# A helical minibinder against a DUF4168 domain-containing protein

Our target is a DUF4168 domain-containing protein from Flavobacteriaceae: MLTVKRLKIALIFVAILGSVNMFAQAQPSVTPAKAENVSDAELQQFADAYMAMQKENQQAQQVMAKTIEEEGLELDRFNEIHKASMDPNTEIEASEEEIAMHKAAIAKLEKLQPEFEAKMKTIIEDSGLSLDRYQALGAAIQADQALQQKLQGIMMKNVQG

And here is the 68-residue minibinder we start from: SDDEEEMEAYQIFQELFLALILLRESDDDDDDDASPPTKEAAKKLWRMLIALFIDYLEAVREARRKSR

Co-folded model of the target and the binder:
Amino acid sequence: MLTVKRLKIALIFVAILGSVNMFAQAQPSVTPAKAENVSDAELQQFADAYMAMQKENQQAQQVMAKTIEEEGLELDRFNEIHKASMDPNTEIEASEEEIAMHKAAIAKLEKLQPEFEAKMKTIIEDSGLSLDRYQALGAAIQADQALQQKLQGIMMKNVQG
Amino acid sequence: SDDEEEMEAYQIFQELFLALILLRESDDDDDDDASPPTKEAAKKLWRMLIALFIDYLEAVREARRKSR
Repeated sequence: MLTVKRLKIALIFVAILGSVNMFAQAQPSVTPAKAENVSDAELQQFADAYMAMQKENQQAQQVMAKTIEEEGLELDRFNEIHKASMDPNTEIEASEEEIAMHKAAIAKLEKLQPEFEAKMKTIIEDSGLSLDRYQALGAAIQADQALQQKLQGIMMKNVQG
Repeated sequence: SDDEEEMEAYQIFQELFLALILLRESDDDDDDDASPPTKEAAKKLWRMLIALFIDYLEAVREARRKSR
């Protein structure tokens, strides 16, 4: 049921990430922070930014979906055309009208991109962390189960208020 | 476990957005005509992020319709 669809989502993420050398070059060579050098205050700052970033991410998804649908394409159809446009080995099998709708949606999404990025950058900086420190903390947390458990505890407490 | 899988997806999205932010900061130095490969990488990464967002959102919407 949901497990099969989650597997498909995970396989799509792995396939896209695994095939992009430019994505690997875009990640800076930031040394992960050591777990013993992560203070409770920094972990709180990271948790605040992380939760605000998740909320912004969800809002961005809704805005993008609305943008696409307002141009006249269902989301599945948009992504079929979109993925074909990125793969030179795949012909785009779409009407001239559908191609125009995709092009219009992409143009609007490209105008929205810097707005989404600015909001997320502001969220991180307002937490008190630099972008580099946020990235280093994220890497440390990803590698350390104790930090992951501390972070989860902080996030549950913040929801409860 | 549904919440854990959603958190994993959002971690990937945050990493992609952070990569885009860092690429934009590289372009926002005093040289707005910075190297074309950096601008092409950012454009390609954004188009990939769009595909991931829409696939993820459609999969979630589809799962909710079938399980109601």

The site is largely helical. Binder helix 1 lies against target Y50, F116, M120 and Y134, with the charged E117 and K121 alongside. Helix 2 meets target M64, F78, H82 and L109. All the structures and binding changes we discuss are a computer model's predictions, not experimental observations. Each variant is built on the best design so far, which we call the working design, and compared with it.

## Around target L131 and E117

Let's begin with L22F, at a binder leucine that rests on target P28. Predicted binding is essentially unchanged, so we keep leucine. The ring meets target L131 and Q135 instead, apparently an even trade.

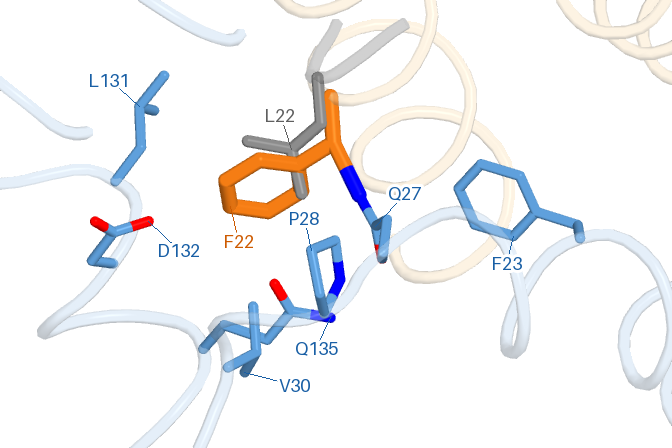
L22F near target P28, L131 and Q135, with the old side chain gray, the new one orange and target residues blue. Each close-up shows one of several predicted models, with close polar atoms joined by dashes; the description keeps to bonds found in a majority of the models.

Now take R24M with L45S. Binder R24 touches target P114 and forms a salt bridge with E117, while binder L45 lies against target F23. This variant is a poorer predicted binder. Methionine touches target Q113 and E117 without the bridge, and serine finds no lasting partner. Losing the leucine's hydrophobic contact may be the cost, though the pair doesn't isolate it.

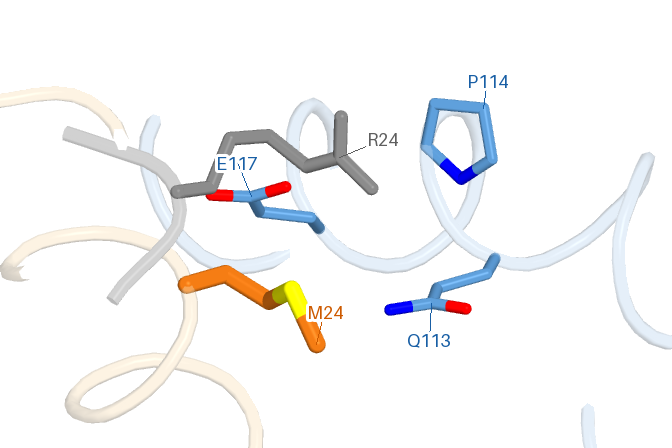
R24M beside target Q113, P114 and E117.

What about F17W, where the phenylalanine sits on target F116 and M120? Predicted binding is improved, and W17 enters the working design. Tryptophan keeps both partners, reaches target E117 and hydrogen-bonds to N57. Its larger ring and NH group probably suit a hydrophobic patch with a polar edge.

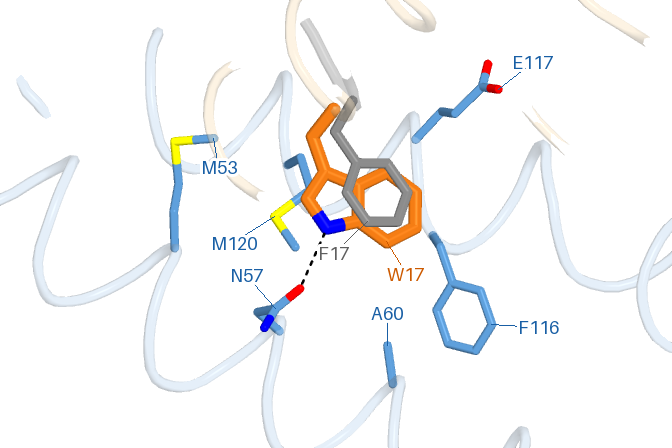
F17W among target N57, F116, E117 and M120.

## The target helix from Y50 to M64

Next come Q14K and R24E. Binder Q14 contacts target Y50 and M53, hydrogen-bonding to the Y50 backbone and to Y134; binder R24 pairs with target E117. Predicted binding is reduced. Lysine retains only a contact with target Y50, and glutamate puts negative charge beside E117. The lost hydrogen bonds are a plausible cause, but we can't separate the replacements.

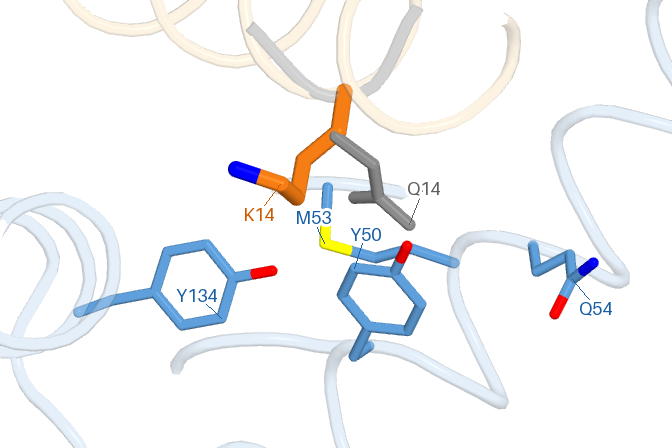
Q14K with target Y50, M53, Q54 and Y134.

We change the same glutamine in Q14N, together with E58Y, whose glutamate touches target L75 and sits near the like-charged D76. The result is a better predicted binder, and we carry both forward. Asparagine contacts target M53 and hydrogen-bonds to N57, while tyrosine leans on target D76. Relief of repulsion, the new hydrogen bond or both could be responsible.

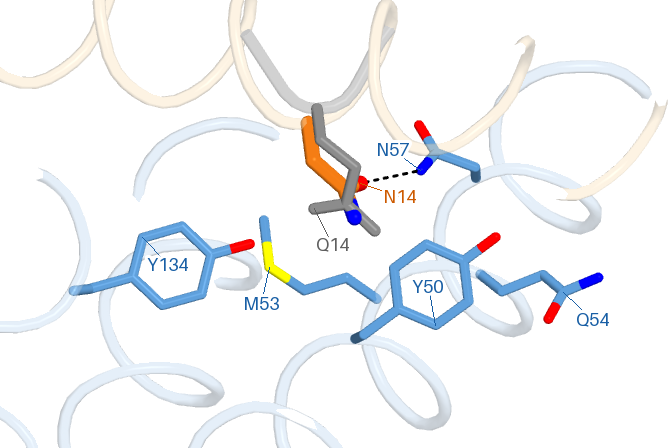
Q14N with target Y50, M53, N57 and Y134.

Consider M7R with F53A. Binder M7 touches target Y50, Q152 and M155, and binder F53 spreads across target N57, A60, Q61 and M64. Predicted binding is improved, so both join the working design. Yet arginine only grazes target Y50, and alanine keeps just Q61. Those local losses don't explain the gain. The helices may settle differently, since binder W46 now reaches target F116 and binder I21 reaches target L131.

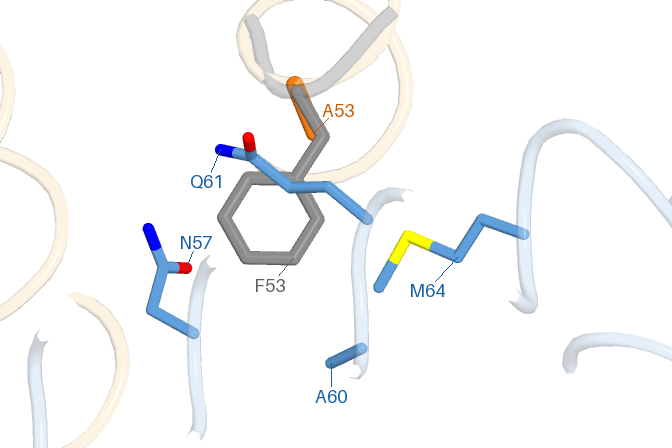
F53A facing target N57, A60, Q61 and M64.

## The target's K121 and H82 regions

Our next variant combines A19E and I21V. Binder A19 has no regular partner, whereas binder I21 sits among target E117, M120, K121 and L131. Predicted binding is sharply reduced. Valine no longer reaches target K121 or L131, glutamate meets F23 and hydrogen-bonds to Q135, and binder W17 loses its bond to target N57. Thinner packing, or a charge intruding into the interface, could account for it.

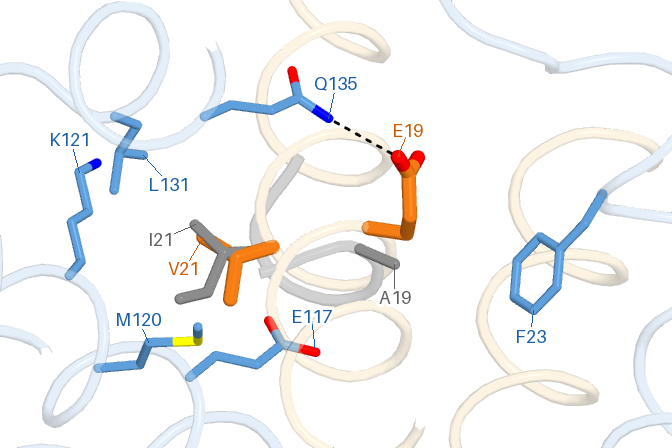
I21V and A19E with target F23, E117, M120, K121, L131 and Q135.

On helix 2, R47N replaces an arginine that lies against target H82 and M86 and hydrogen-bonds to H82 through its own backbone. Predicted binding holds steady, and R47 stays. Asparagine preserves all of this, as we might expect when the hydrogen bond needs no particular side chain.

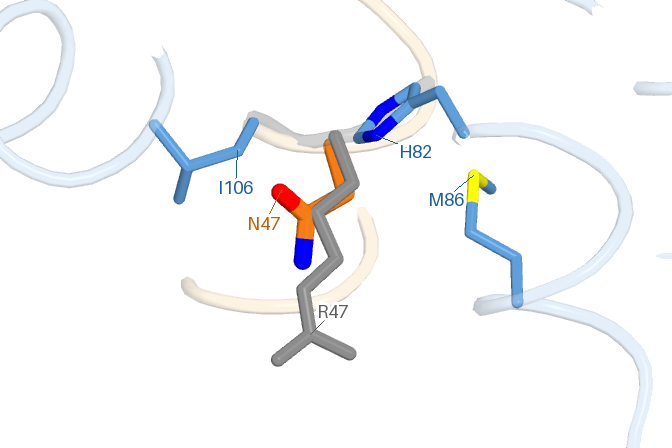
R47N near target H82, M86 and I106.

E25Q neutralizes a glutamate that touches target L131 and forms a salt bridge with K121. We see little change in predicted binding and keep E25. Glutamine merely brushes target L131, which suggests the bridge contributes little.

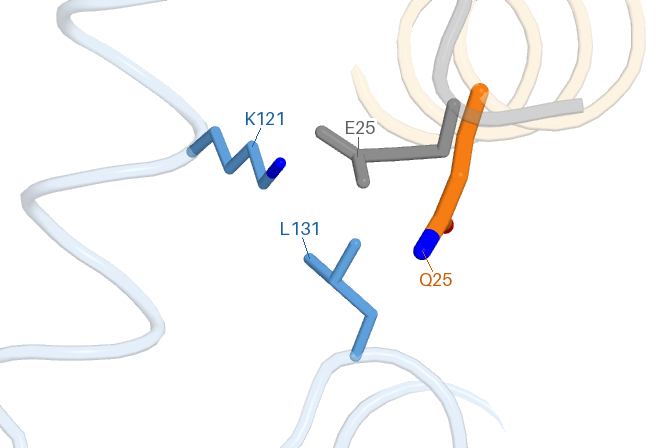
E25Q beside target K121 and L131.

## The surface surrounding target M64

Now D2L with W17L. Binder D2 has no stable contact; binder W17 touches target M64, F116, E117 and M120 and hydrogen-bonds to N57. This is a poorer predicted binder. Position 2 remains unengaged, and leucine at 17 touches only target M120, so losing the tryptophan is the likelier cause.

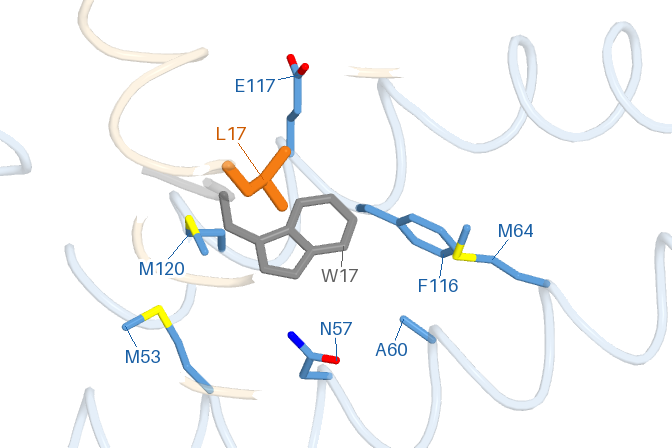
W17L among target N57, M64, F116, E117 and M120.

E25D and I54V shorten two side chains: the glutamate on target K121 and L131, and an isoleucine on target M64, I68, L75 and N79. Predicted binding is about the same, and we adopt neither. Aspartate keeps the salt bridge, while valine contacts target L75, F78 and N79. This patch seems to accept either branched side chain.

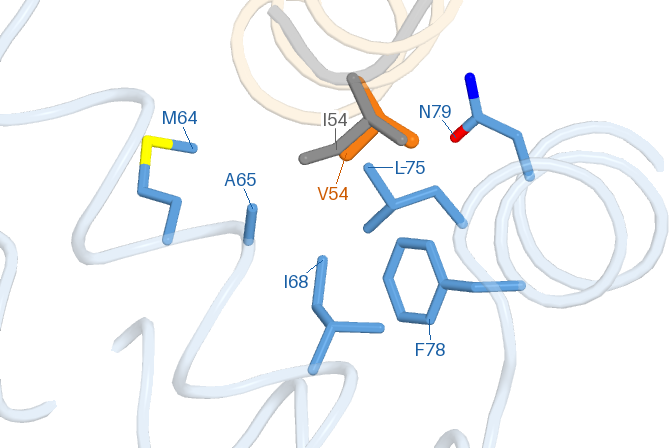
I54V with target M64, I68, L75, F78 and N79.

Take L23Q with W46V. Binder L23 makes no consistent contact, while binder W46 nestles among target M64, L109, Q113 and F116. Here predicted binding is reduced. Glutamine finds no partner either, and valine reaches only target Q113. It is probably too small to cover that hydrophobic surface.

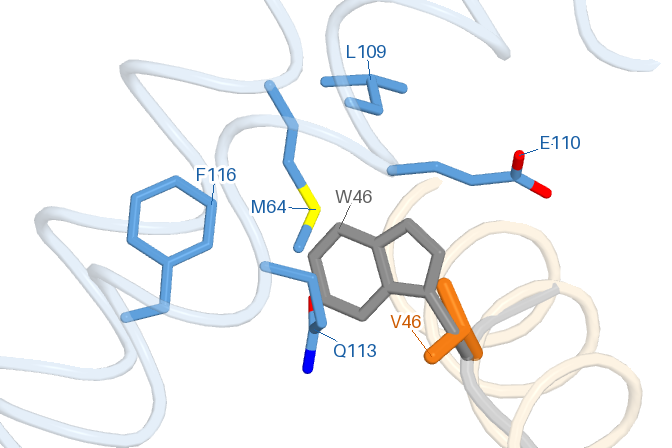
W46V with target M64, L109, Q113 and F116.

W17L now comes with D55E. We know the tryptophan's partners around target N57 and M120; binder D55 hydrogen-bonds to target N79 and forms a salt bridge with K83. This variant is a far poorer predicted binder. Glutamate keeps both interactions, but leucine holds only target F116 and M120, and the binder shifts on the target. Suspicion again falls on losing W17, though the longer acid may add to the damage.

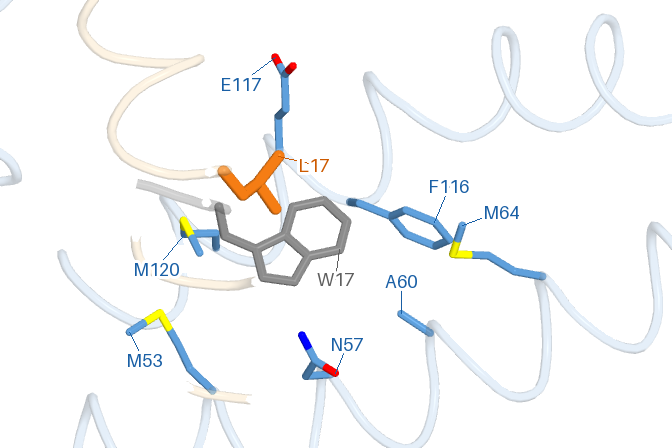
W17L shown with target M53, N57, M64, F116 and M120.

## Along the two binder helices

M48I replaces a methionine that only skims target M86. Predicted binding hardly moves, so M48 remains. Isoleucine finds target M22 instead, a contact that appears to add little.

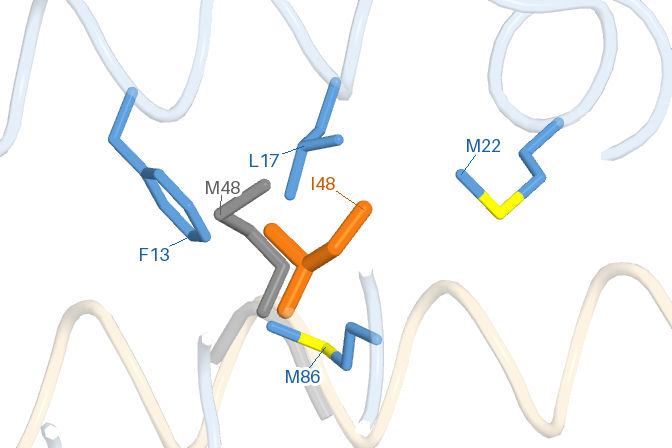
M48I with target F13, L17, M22 and M86.

I21L rearranges the side chain lying among target E117, M120, K121 and L131. It gives a comparable predicted binder, and we retain I21. Leucine keeps the same partners, including those valine missed, so reach may matter more here than branching.

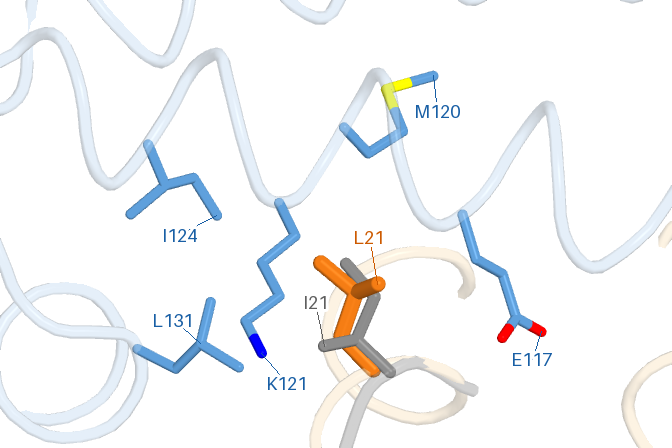
I21L among target E117, M120, K121, I124 and L131.

A59S adds a hydroxyl to an alanine touching target T3. Predicted binding is effectively unchanged, and alanine stays. Serine has no lasting contact, suggesting this one is dispensable.

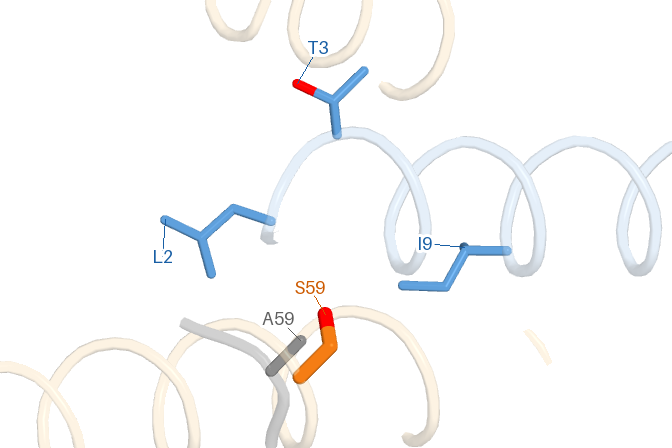
A59S near target L2, T3 and I9.

With L22V we return to a leucine that now rests on target L131. Predicted binding stays level, and we keep L22. Valine reaches the same partner; taken with the phenylalanine result, this suggests a tolerance for different hydrophobic sizes.

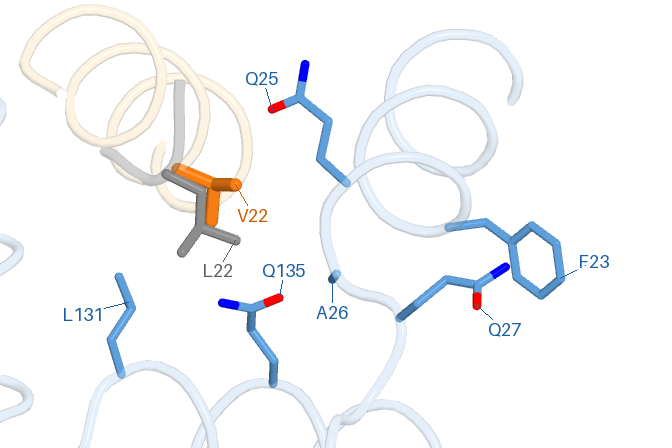
L22V with target F23, Q27, L131 and Q135.

Now E15Q with R24D. Binder E15 hydrogen-bonds to target Q142, and binder R24 touches target P114 and pairs with E117. There is no appreciable change in predicted binding, and neither is kept. Glutamine makes only glancing contact with target F23 and Q142, and aspartate faces the like-charged E117. The bridge thus looks expendable, which points toward L45S and Q14K in the earlier pairs.

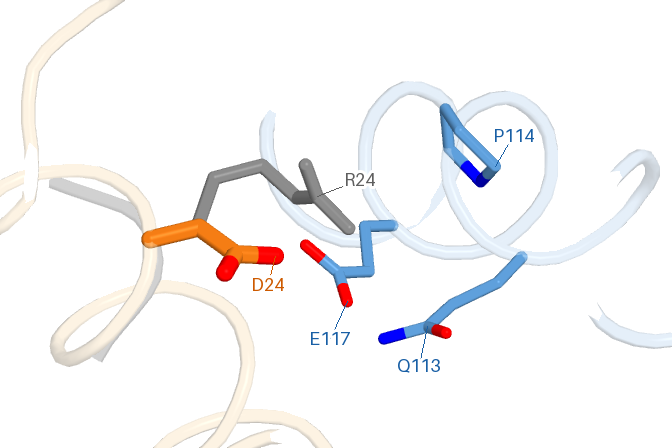
R24D beside target Q113, P114 and E117.

Y10H changes a ring that lies against target Q54. Predicted binding is much the same, so tyrosine remains. Histidine makes that contact too, and the smaller ring seems sufficient.

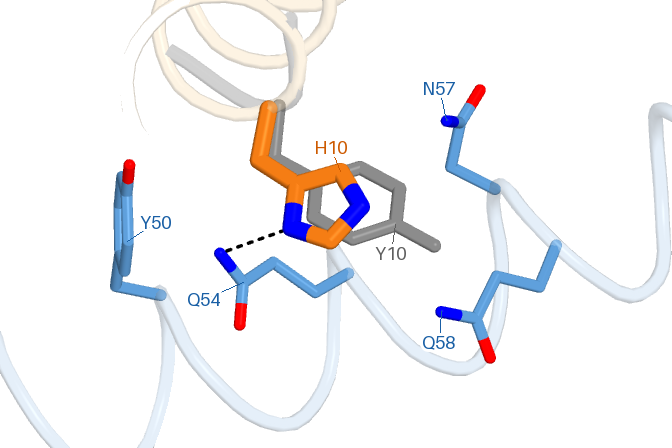
Y10H with target Y50, Q54, N57 and Q58.

## The whole interface

Our best design carries M7R, Q14N, F17W, F53A and E58Y, and is a far better predicted binder than the start: SDDEEEREAYQIFNELWLALILLRESDDDDDDDASPPTKEAAKKLWRMLIALAIDYLYAVREARRKSR

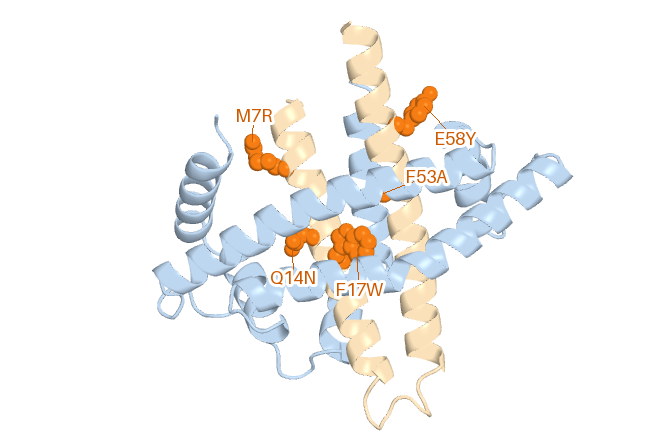
The final complex, with the target pale blue, the binder pale orange and side chains that differ from the start as orange spheres.

So what does this target want? The predictions most clearly favor tryptophan at binder position 17, covering target M64, F116 and M120 while hydrogen-bonding to N57. Paired replacements also support a large aromatic at binder 46 and a hydrophobic side chain longer than valine at 21, where isoleucine and leucine both serve. Binder I50 and I54 extend the modelled hydrophobic contact, and binder D55 links to target N79 and K83.

The predictions also favor binder N14 with Y58, and R7 with A53, though only as pairs. They are fairly indifferent to the hydrophobic size at binder 22 and to the salt bridges from 24 and 25. They argue against shrinking binder 17, 21 or 46 and, more tentatively, against lysine at 14, glutamate at 19 or serine at 45.